# Side-chain changes in a minibinder against an mpaB-family oxygenase domain

The surface covered by the binder was mostly helical, with leucine-rich and aromatic patches bordered by arginines. It belonged to an ER-bound oxygenase mpaB/mpaB'/Rubber oxygenase catalytic domain-containing protein from Gammaproteobacteria, against which the 79-residue minibinder laid two helices. All structures and binding outcomes were predicted, and none was measured.

Target sequence: MQGDAPMDALLDWMSEAGLAQTMPLYNQVLERGIDAIRDAPEPLRRFFAQVEATPDWLDAELLVEGSRVCCLSGLTGMRVLRDLGLLAGYQASAINRTLVLTGALEKGAQRRIAETSKWWIDCTRPGGMARGAAGYRGTLHVRLVHALVRRRVSRMAEWDASYFGLPVNQGDMHATYLAFSVIFLIGQRLLGVPLSKDERSAVLHLWRYIAWLMGVDERWLHAEENAATRALYHNLLSQAPADASSRQLGAALIDEPLQRHYPNLALLRGRLNRAIHLSIARTFIDAEGRRALGLPDGILPWYPLLTAPPRYLLQRLLRCLPGGRQWLIERGARQQQAYLMTLFGDSHPRLVSLMQVSGTDSSTARPRV

Starting binder: SEEERRRRRRRNLKIYFELLREGMKMFNKQEEKIEDFRNSGGGGNISEFFSLVLEHLFIIVAALIVIIIFDIKSEKENK

Folding the sequences together gives this model.
Amino acid sequence: MQGDAPMDALLDWMSEAGLAQTMPLYNQVLERGIDAIRDAPEPLRRFFAQVEATPDWLDAELLVEGSRVCCLSGLTGMRVLRDLGLLAGYQASAINRTLVLTGALEKGAQRRIAETSKWWIDCTRPGGMARGAAGYRGTLHVRLVHALVRRRVSRMAEWDASYFGLPVNQGDMHATYLAFSVIFLIGQRLLGVPLSKDERSAVLHLWRYIAWLMGVDERWLHAEENAATRALYHNLLSQAPADASSRQLGAALIDEPLQRHYPNLALLRGRLNRAIHLSIARTFIDAEGRRALGLPDGILPWYPLLTAPPRYLLQRLLRCLPGGRQWLIERGARQQQAYLMTLFGDSHPRLVSLMQVSGTDSSTARPRV
Amino acid sequence: SEEERRRRRRRNLKIYFELLREGMKMFNKQEEKIEDFRNSGGGGNISEFFSLVLEHLFIIVAALIVIIIFDIKSEKENK
């Protein structure tokens, strides 16, 4: 399976010229655009000429509407992504293997979900995917991180390329795109958040652009939900089966809510949210998957069954009121921001550090003996 | 054997996907009816709107129940 040739080629140049000099230049382009950098090196101009070009299919109004729908999803959207996207995704051992080899498991489940949530929230605020905005910058930051991981892991003797292909390959990135688009849309509706055809199309449009910017081959990206759903089916069939890493990552993620920094009643809210996530997982992950992930026995599907019906009715009622949809969008965004703060506590929200991935981050350097 | 496990996973995944496709078709069709009713100026018949919403709610509940029952039955057959 192919990786990300344009980004890998740029990273090859950045490494040859010196990461210390080229990473700040890359970040300047993310903030200001390539045309604002005088005498930019040719490899950088070549990469950003492609990236800064607007795809023929891009509609700026649909990007904003897709963001508004993501905000409307509120805490339910975050739960779908966590439980049906991330937790269920640990059944695919190839992505897990990359986490093991890079030492990312040492960060803990909360840091991993916190960093991803920061990126997702930045991408889904209205205007967040405009050039120079936080979501746009974050997406290209993550793209460089993927290339650094791919370069590092592919050189390790422990990596079995004949079995897994390239680390963080097109199939892996495609699966992520399908989680943020198709799984998100399906999970929202099943948990009682109604979405119109136009709203679903806008979300697909937003994630088509984000995935395109991330370097996913345009041929794998779909504007229509039915085609994307068929792609999800085939992607799931192609995934490497669960292994011991699935249980290790699943077990750690199950307990993550107990580590959240709620402003009050932290113990009770942590326990409640752990139970909510387990109930969602029980409902949507089959028995084989639950065993592979190390989920406890005896979990009841109480949360979807008891809460989806009243949530649906409330959503329908509020949408009938003047300003009701806008209120749901604003409330949803507030819920998502509050959730993000529980993950970071007193720390400022951040993306994964490029220096940590490359092994040159002085902020994590250990004292010399 | 791993070959038998992979074959069962493919069969179960195919069944789950067909159920998902049929359920989403029903769900999306009902969503369209509700949107068509609102766009046509159907505000004069609140009873009809409420009936459409309740039918949509029934589809959600039925979908959740079917997913749970299939999982339970599939687990029993594998034992």
């Amino acid at each position: 399976m192919q990786g990300d040739a344009p980004m890998d080629a740029l990273l090859d140049w950045m490494s040859e010229a010196g990461l210390a000099q080229t990473m700040p230049l890359y970040n300047q382009v993310l903030e200001r655009g390539i045309d604002a950098i005088r005498d930019a090196p040719e490899p950088l101009r070549r990469f950003f000429a492609q990236v800064e070009a607007t795809p023929d299919w891009l509609d700026a109004e649909l990007l904003v509407e897709g963001s508004r729908v993501c905000c409307l999803s509120g805490l339910t959207g975050m739960r779908v992504l966590r439980d049906l996207g991330l937790l269920a995704g640990y059944q695919a051992s190839a992505i897990n293997r990359t986490l093991v080899l890079t030492g990312a498991l040492e960060k803990g489940a909360q840091r991993r979900i916190a960093e991803t949530s920061k990126w997702w929230i930045d991408c889904t605020r209205p205007g967040g995917m405009a050039r120079g905005a936080a979501g746009y910058r974050g997406t290209l930051h993550v793209r460089l991180v993927h290339a650094l991981v791919r370069r590092r892991v592919s050189r390790m003797a422990e990596w079995d390329a004949s079995y897994f292909g390239l680390p963080v390959n097109q199939g892996d990135m495609h699966a992520t795109y399908l989680a943020f688009s198709v799984i998100f849309l399906i999970g929202q509706r099943l948990l009682g958040v109604p979405l119109s055809k136009d709203e679903r199309s806008a979300v697909l449009h937003l994630w088509r652009y984000i995935a395109w910017l991330m370097g996913v081959d345009e041929r794998w990206l779909h504007a229509e939900e039915n085609a994307a759903t068929r792609a999800l089916y085939h992607n799931l069939l192609s995934q490497a089966p669960a292994d011991a890493s699935s249980r290790q990552l699943g077990a750690a993620l199950i307990d993550e809510p107990l580590q959240r920094h709620y402003p009050n009643l932290a113990l009770l809210r942590g326990r409640l949210n752990r139970a909510i996530h387990l109930s969602i997982a029980r409902t949507f992950i089959d028995a084989e998957g639950r065993r592979a992930l190390g989920l406890p026995d005896g979990i009841l599907p109480w949360y979807p069954l008891l809460t989806a019906p009243p949530r649906y009715l409330l959503q329908r009622l509020l949408r009938c009121l003047p300003g009701g949809r806008q209120w749901l969008i604003e409330r949803g965004a507030r819920q998502q921001q509050a959730y993000l703060m529980t993950l970071f506590g007193d720390s400022h929200p951040r993306l994964v550090s490029l220096m940590q991935v490359s092994g040159t981050d002085s902020s994590t350097a250990r004292p010399r003996v | 054997s791993e070959e038998e496990r992979r074959r069962r996973r493919r069969r179960n995944l195919k069944i789950y996907f067909e159920l998902l496709r049929e359920g989403m078709k029903m769900f999306n069709k009902q969503e369209e009816k509700i949107e068509d009713f609102r766009n046509s100026g159907g505000g004069g018949n609140i009873s009809e709107f409420f009936s459409l919403v309740l039918e949509h709610l029934f589809i959600i509940v039925a979908a959740l129940i079917v997913i749970i029952i299939f999982d339970i039955k599939s687990e029993k057959e594998n034992k």

Each round was compared with the parent, the best design up to that point. Below, residues numbered up to 79 are the binder's, and all higher numbers are the target's.

1. E31->S, I60->V, D71->E and I72->E together sent computed binding sharply down. In the parent, E31 formed a salt bridge with target R316, I60 rested on Y312, and D71 paired with R282 and R290. The variant could not be placed reliably on the target, so no new contacts were available to explain the loss.

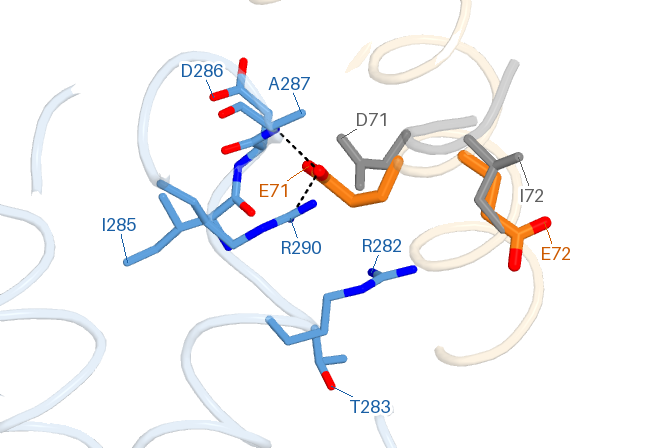
D71->E and I72->E near target R282, D286 and R290, with old side chains gray, new ones orange and target residues blue. These views use one predicted model apiece and draw its polar contacts as dashes; a bond that most other predictions lack is treated as absent in the text.

2. R5->K, I34->V, I65->G and E75->V were predicted to be harmful. V34 still lay against target R316, but V75 gave up the salt bridge to R291, and E31 switched from R316 to R189. Glycine may also have loosened the second helix, although no change was isolated.

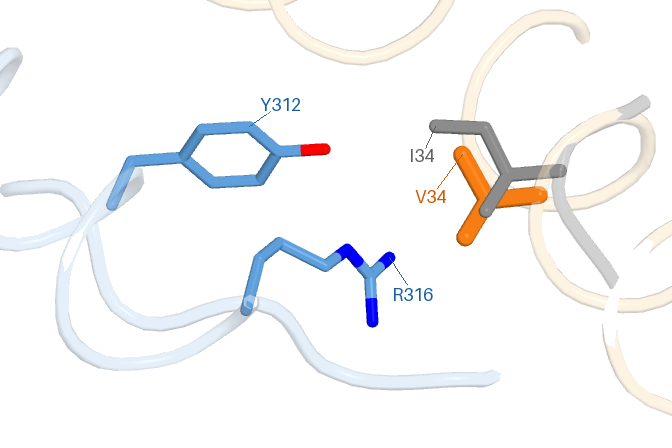
I34->V beside target Y312 and R316.

3. With R9->V alone, computed binding went up. The arginine had made no lasting contact, and valine only grazed target E288. However, binder R5 gained a salt bridge to E288 and N28 a hydrogen bond to R200, suggesting an indirect benefit. This variant became the parent.

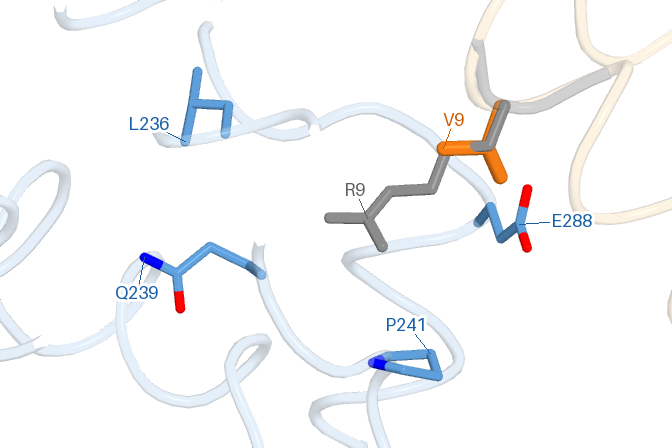
R9->V near target L236, Q239 and E288.

4. R10->F, L13->K, R21->M and F27->L had a positive predicted effect. F10 kept the contact with target L237, plausibly a better partner for a nonpolar ring than for arginine. K13 traded packing on Y233, L236 and L237 for a hydrogen bond to the L236 backbone, while M21 and L27 touched the target lightly. Binder Y16 also gained hydrogen bonds to the backbone of T283 and F284. The credit could not be divided, and all four changes were carried forward.

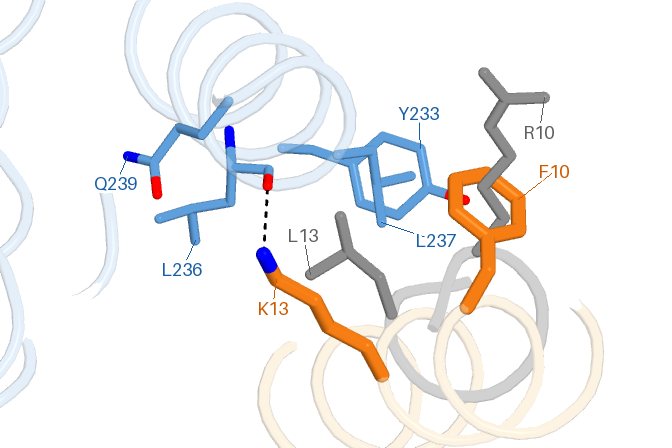
L13->K and R10->F beside target Y233, L236 and L237.

5. K14->M, L27->Y, R38->Y and N78->W were expected to hurt. M14 reached target Y233 and L236 as well as the lysine's partner L237, and Y27 settled against R189, but Y38 and W78 found no stable partner. Binder E35 lost its hold on S196 and the K197 backbone, which may have helped offset the added packing.

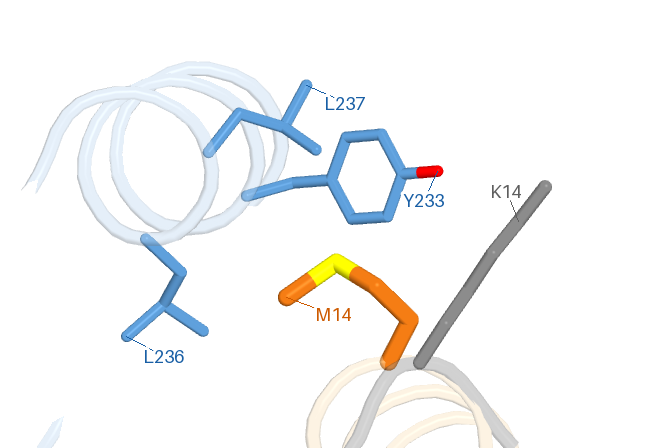
K14->M beside target Y233, L236 and L237.

6. Computed binding fell steeply with R5->D, I34->V, D71->E and I72->M. Reversing the charge at position 5 removed the salt bridge to target E288, which an aspartate would tend to repel. E71 kept contact with D286 but lost R282, R290 and A287. The cost of each loss was unresolved.

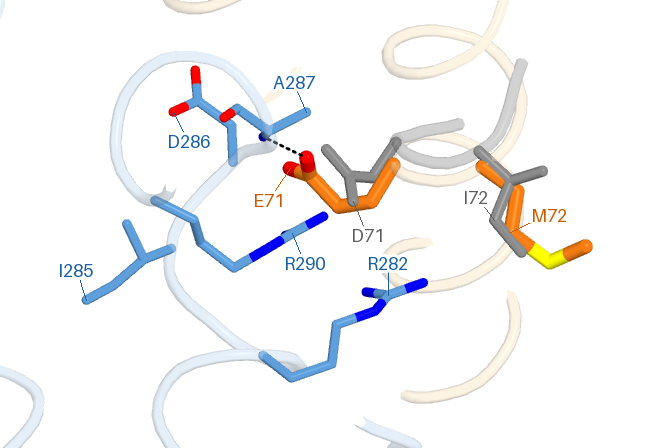
D71->E and I72->M near target R282, D286 and R290.

7. H56->E was predicted to be harmless, with no clear gain. Glutamate preserved the histidine's packing and hydrogen bond with target Y312 and added a salt bridge to R316. Binder E31 meanwhile moved from R316 to R200, so R316 seemingly just exchanged partners. The parent was retained.

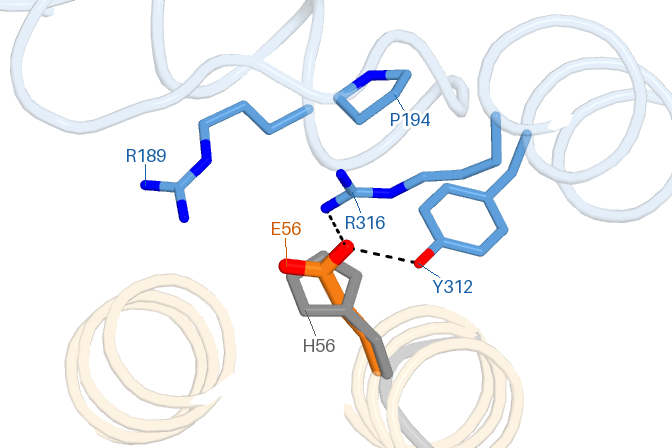
H56->E beside target Y312 and R316.

8. The predicted effect of F17->V, L20->D, E31->P and I68->L was strongly negative. In the parent, F17 covered target Y233 and L236, and L20 sat on I186. No dependable model of the new complex emerged, but a charge facing nonpolar I186 and a proline within the first helix were both plausible liabilities.

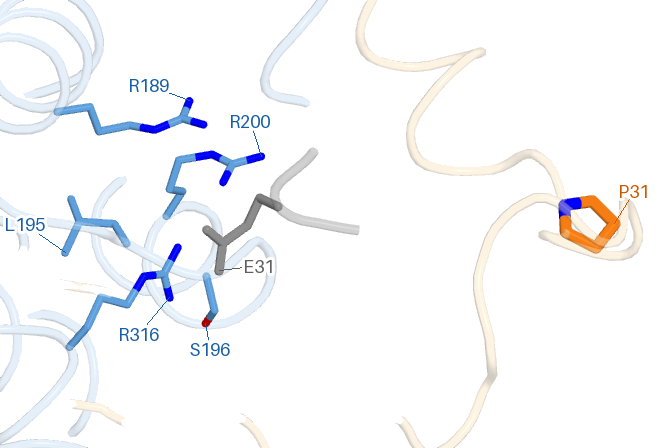
E31->P, laid onto the parent's pose, near target S196, R200 and R316.

9. L27->V, E31->V, I34->T and L57->M were expected to hurt badly. V31 could not maintain the salt bridge to target R316, which passed to binder E35. M57 held P309 and L313 but lost Y312, and I60 came away from L190. Poorer seating of the second helix may have contributed.

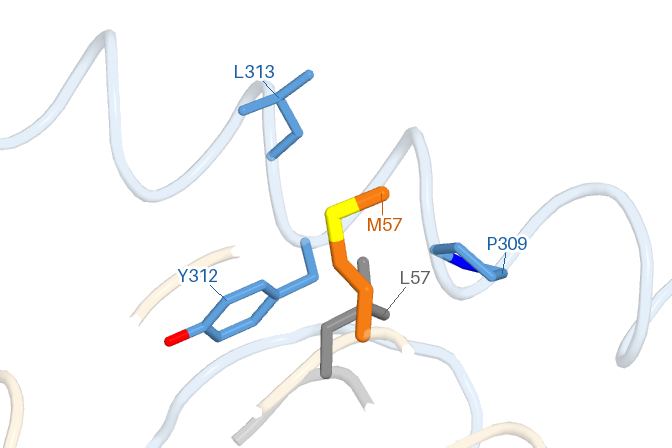
L57->M beside target P309, Y312 and L313.

10. F10->W left computed binding about level. Tryptophan lay on target L237 as phenylalanine had, adding a hydrogen bond to its backbone. Either ring apparently served this patch, and F10 stayed.

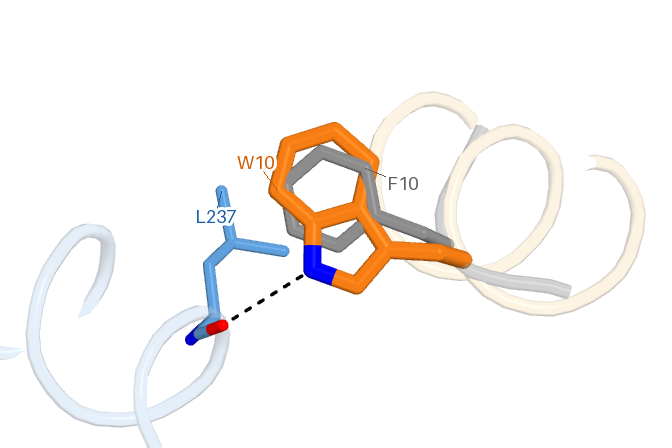
F10->W beside target L237.

11. R38->K, L57->F, L64->F and E75->W were predicted to be very harmful. F64 added target L190, T283 and A308 to the leucine's partners F284, P304 and L305. However, F57 lost Y312, W75 lacked the salt bridge to R290, and K38 placed a positive charge near R316. The bulkier rings may have displaced the helix while touching more residues.

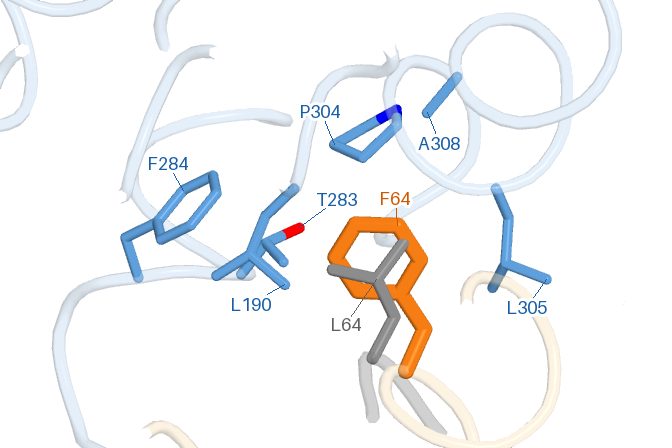
L64->F among target L190, F284, P304 and L305.

12. The predicted effect of E31->Q was neutral. Glutamine remained against target S196 and replaced the salt bridge to R316 with a hydrogen bond, suggesting that a polar group of this length sufficed without a charge. The change was not kept.

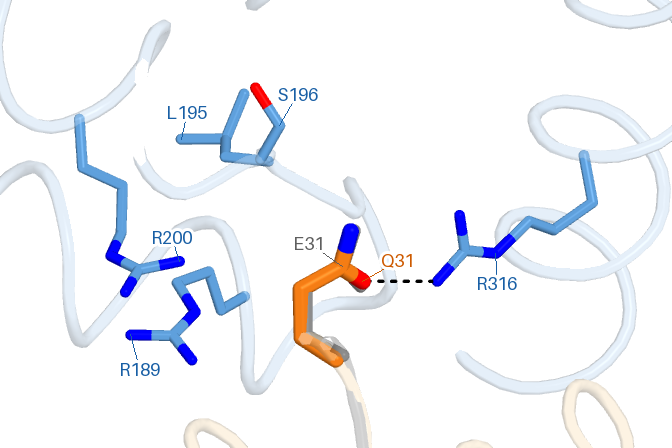
E31->Q near target S196, R200 and R316.

13. With F17->L, E35->L, L64->S and D71->R, computed binding dropped far below the parent's. Serine abandoned the nonpolar patch of target F284, P304 and L305, a likely cost, and L35 lost S196 and K197. R71 paired with D286 in place of R282 and R290, while L17 still covered Y233 and L236.

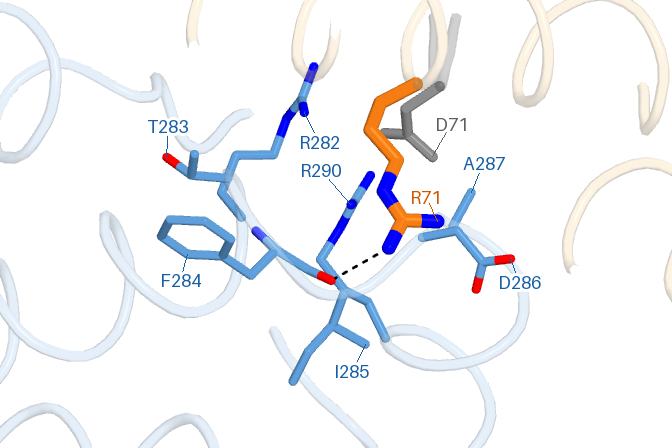
D71->R near target R282, F284, D286 and R290.

14. F17->S, H56->G, V61->I and L64->Y had a negative predicted effect. S17 kept target Y233 but lost L236, and G56 scarcely reached Y312. Y64 broadened the leucine's packing and hydrogen-bonded to the L190 backbone. Stripping two ring side chains from the interface may have outweighed these additions, though tyrosine's own effect was unknown.

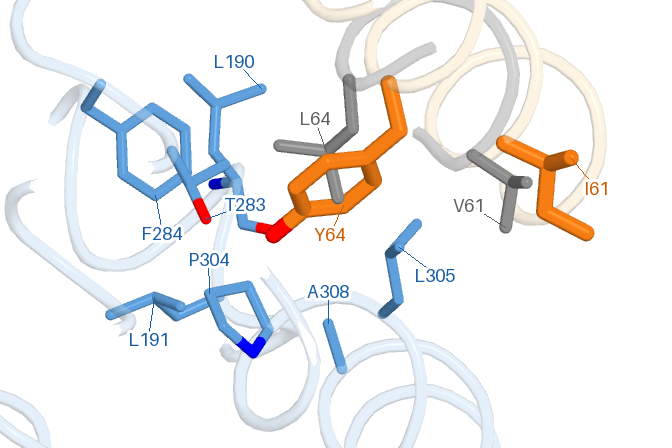
L64->Y and V61->I near target L190, F284, P304 and L305.

15. K13->M, E18->Y, H56->V and I60->Y drove computed binding far down. The first three changes removed hydrogen bonds to the target's L236 backbone, Y233 and Y312, respectively. Y60 left Y312 for A308 and P309 and bonded to the L190 backbone. Lost polar contacts, added bulk or both could have been responsible.

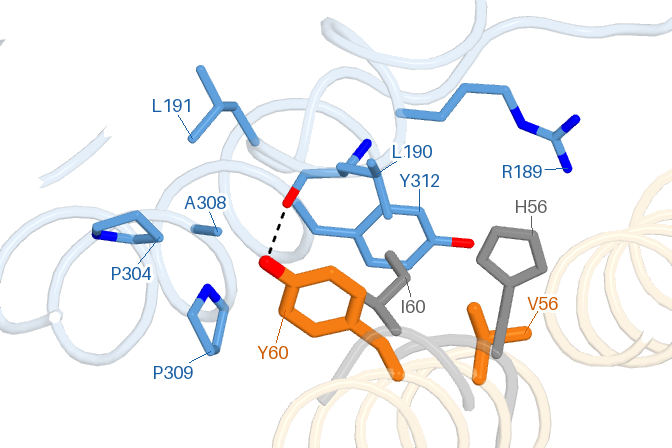
I60->Y and H56->V near target L190, A308, P309 and Y312.

16. D71->N was expected neither to help nor to hurt. Asparagine gave up the salt bridges to target R282 and R290 but stayed on D286 and hydrogen-bonded to the T283 backbone, while binder E75 picked up R282. The charge at position 71 thus appeared dispensable, at least with E75 nearby. The parent remained unchanged.

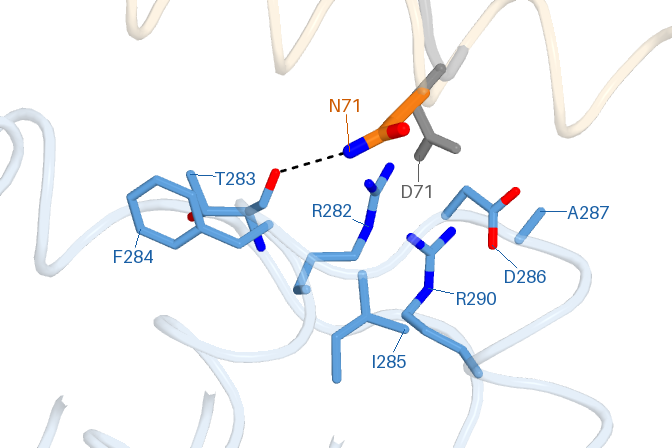
D71->N near target R282, T283, D286 and R290.

The best design overall came from round 4 and carried R9->V, R10->F, L13->K, R21->M and F27->L. Its computed binding was far above that of the starting binder, and its interface was modelled with confidence.

Final binder: SEEERRRRVFRNKKIYFELLMEGMKMLNKQEEKIEDFRNSGGGGNISEFFSLVLEHLFIIVAALIVIIIFDIKSEKENK

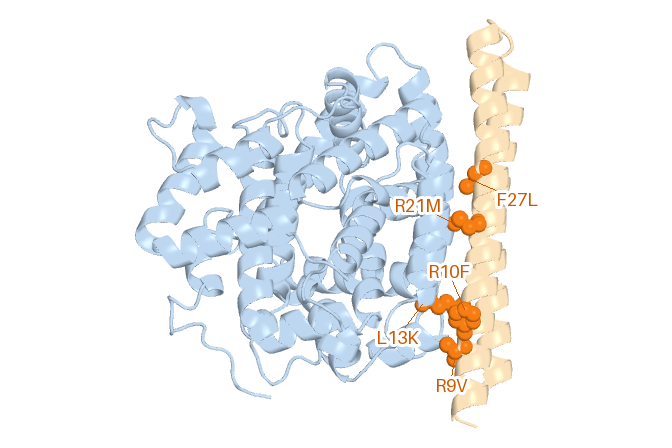
The final complex, with the target pale blue, the binder pale orange and side chains that differ from the start as orange spheres.

Along the binder's first helix, the predictions favored valine over arginine at position 9, the only gain traced to a single change. The preferred design placed an aromatic ring at position 10 on target L237, F17 on Y233 and L236, and L20 and M24 on the patch around I186. Hydrogen bonds from K13, Y16, E18, N28 and E35 flanked this packing, and R5 paired with target E288. Position 31 accepted glutamate or glutamine facing R316.

Along the second helix, the predictions favored keeping leucine or isoleucine at positions 57, 60, 64 and 68, against the target surface running from Y312 through L305 to T283. Histidine or glutamate suited position 56, and aspartate or asparagine suited position 71, with E75 close to the target's arginines. Changes to avoid included enlarging those aliphatic residues to aromatics, shrinking F17 or L64, putting an acid at position 5 or 20, and introducing glycine or proline into a helix. Each of these was seen only alongside other changes, so its individual cost remained an inference.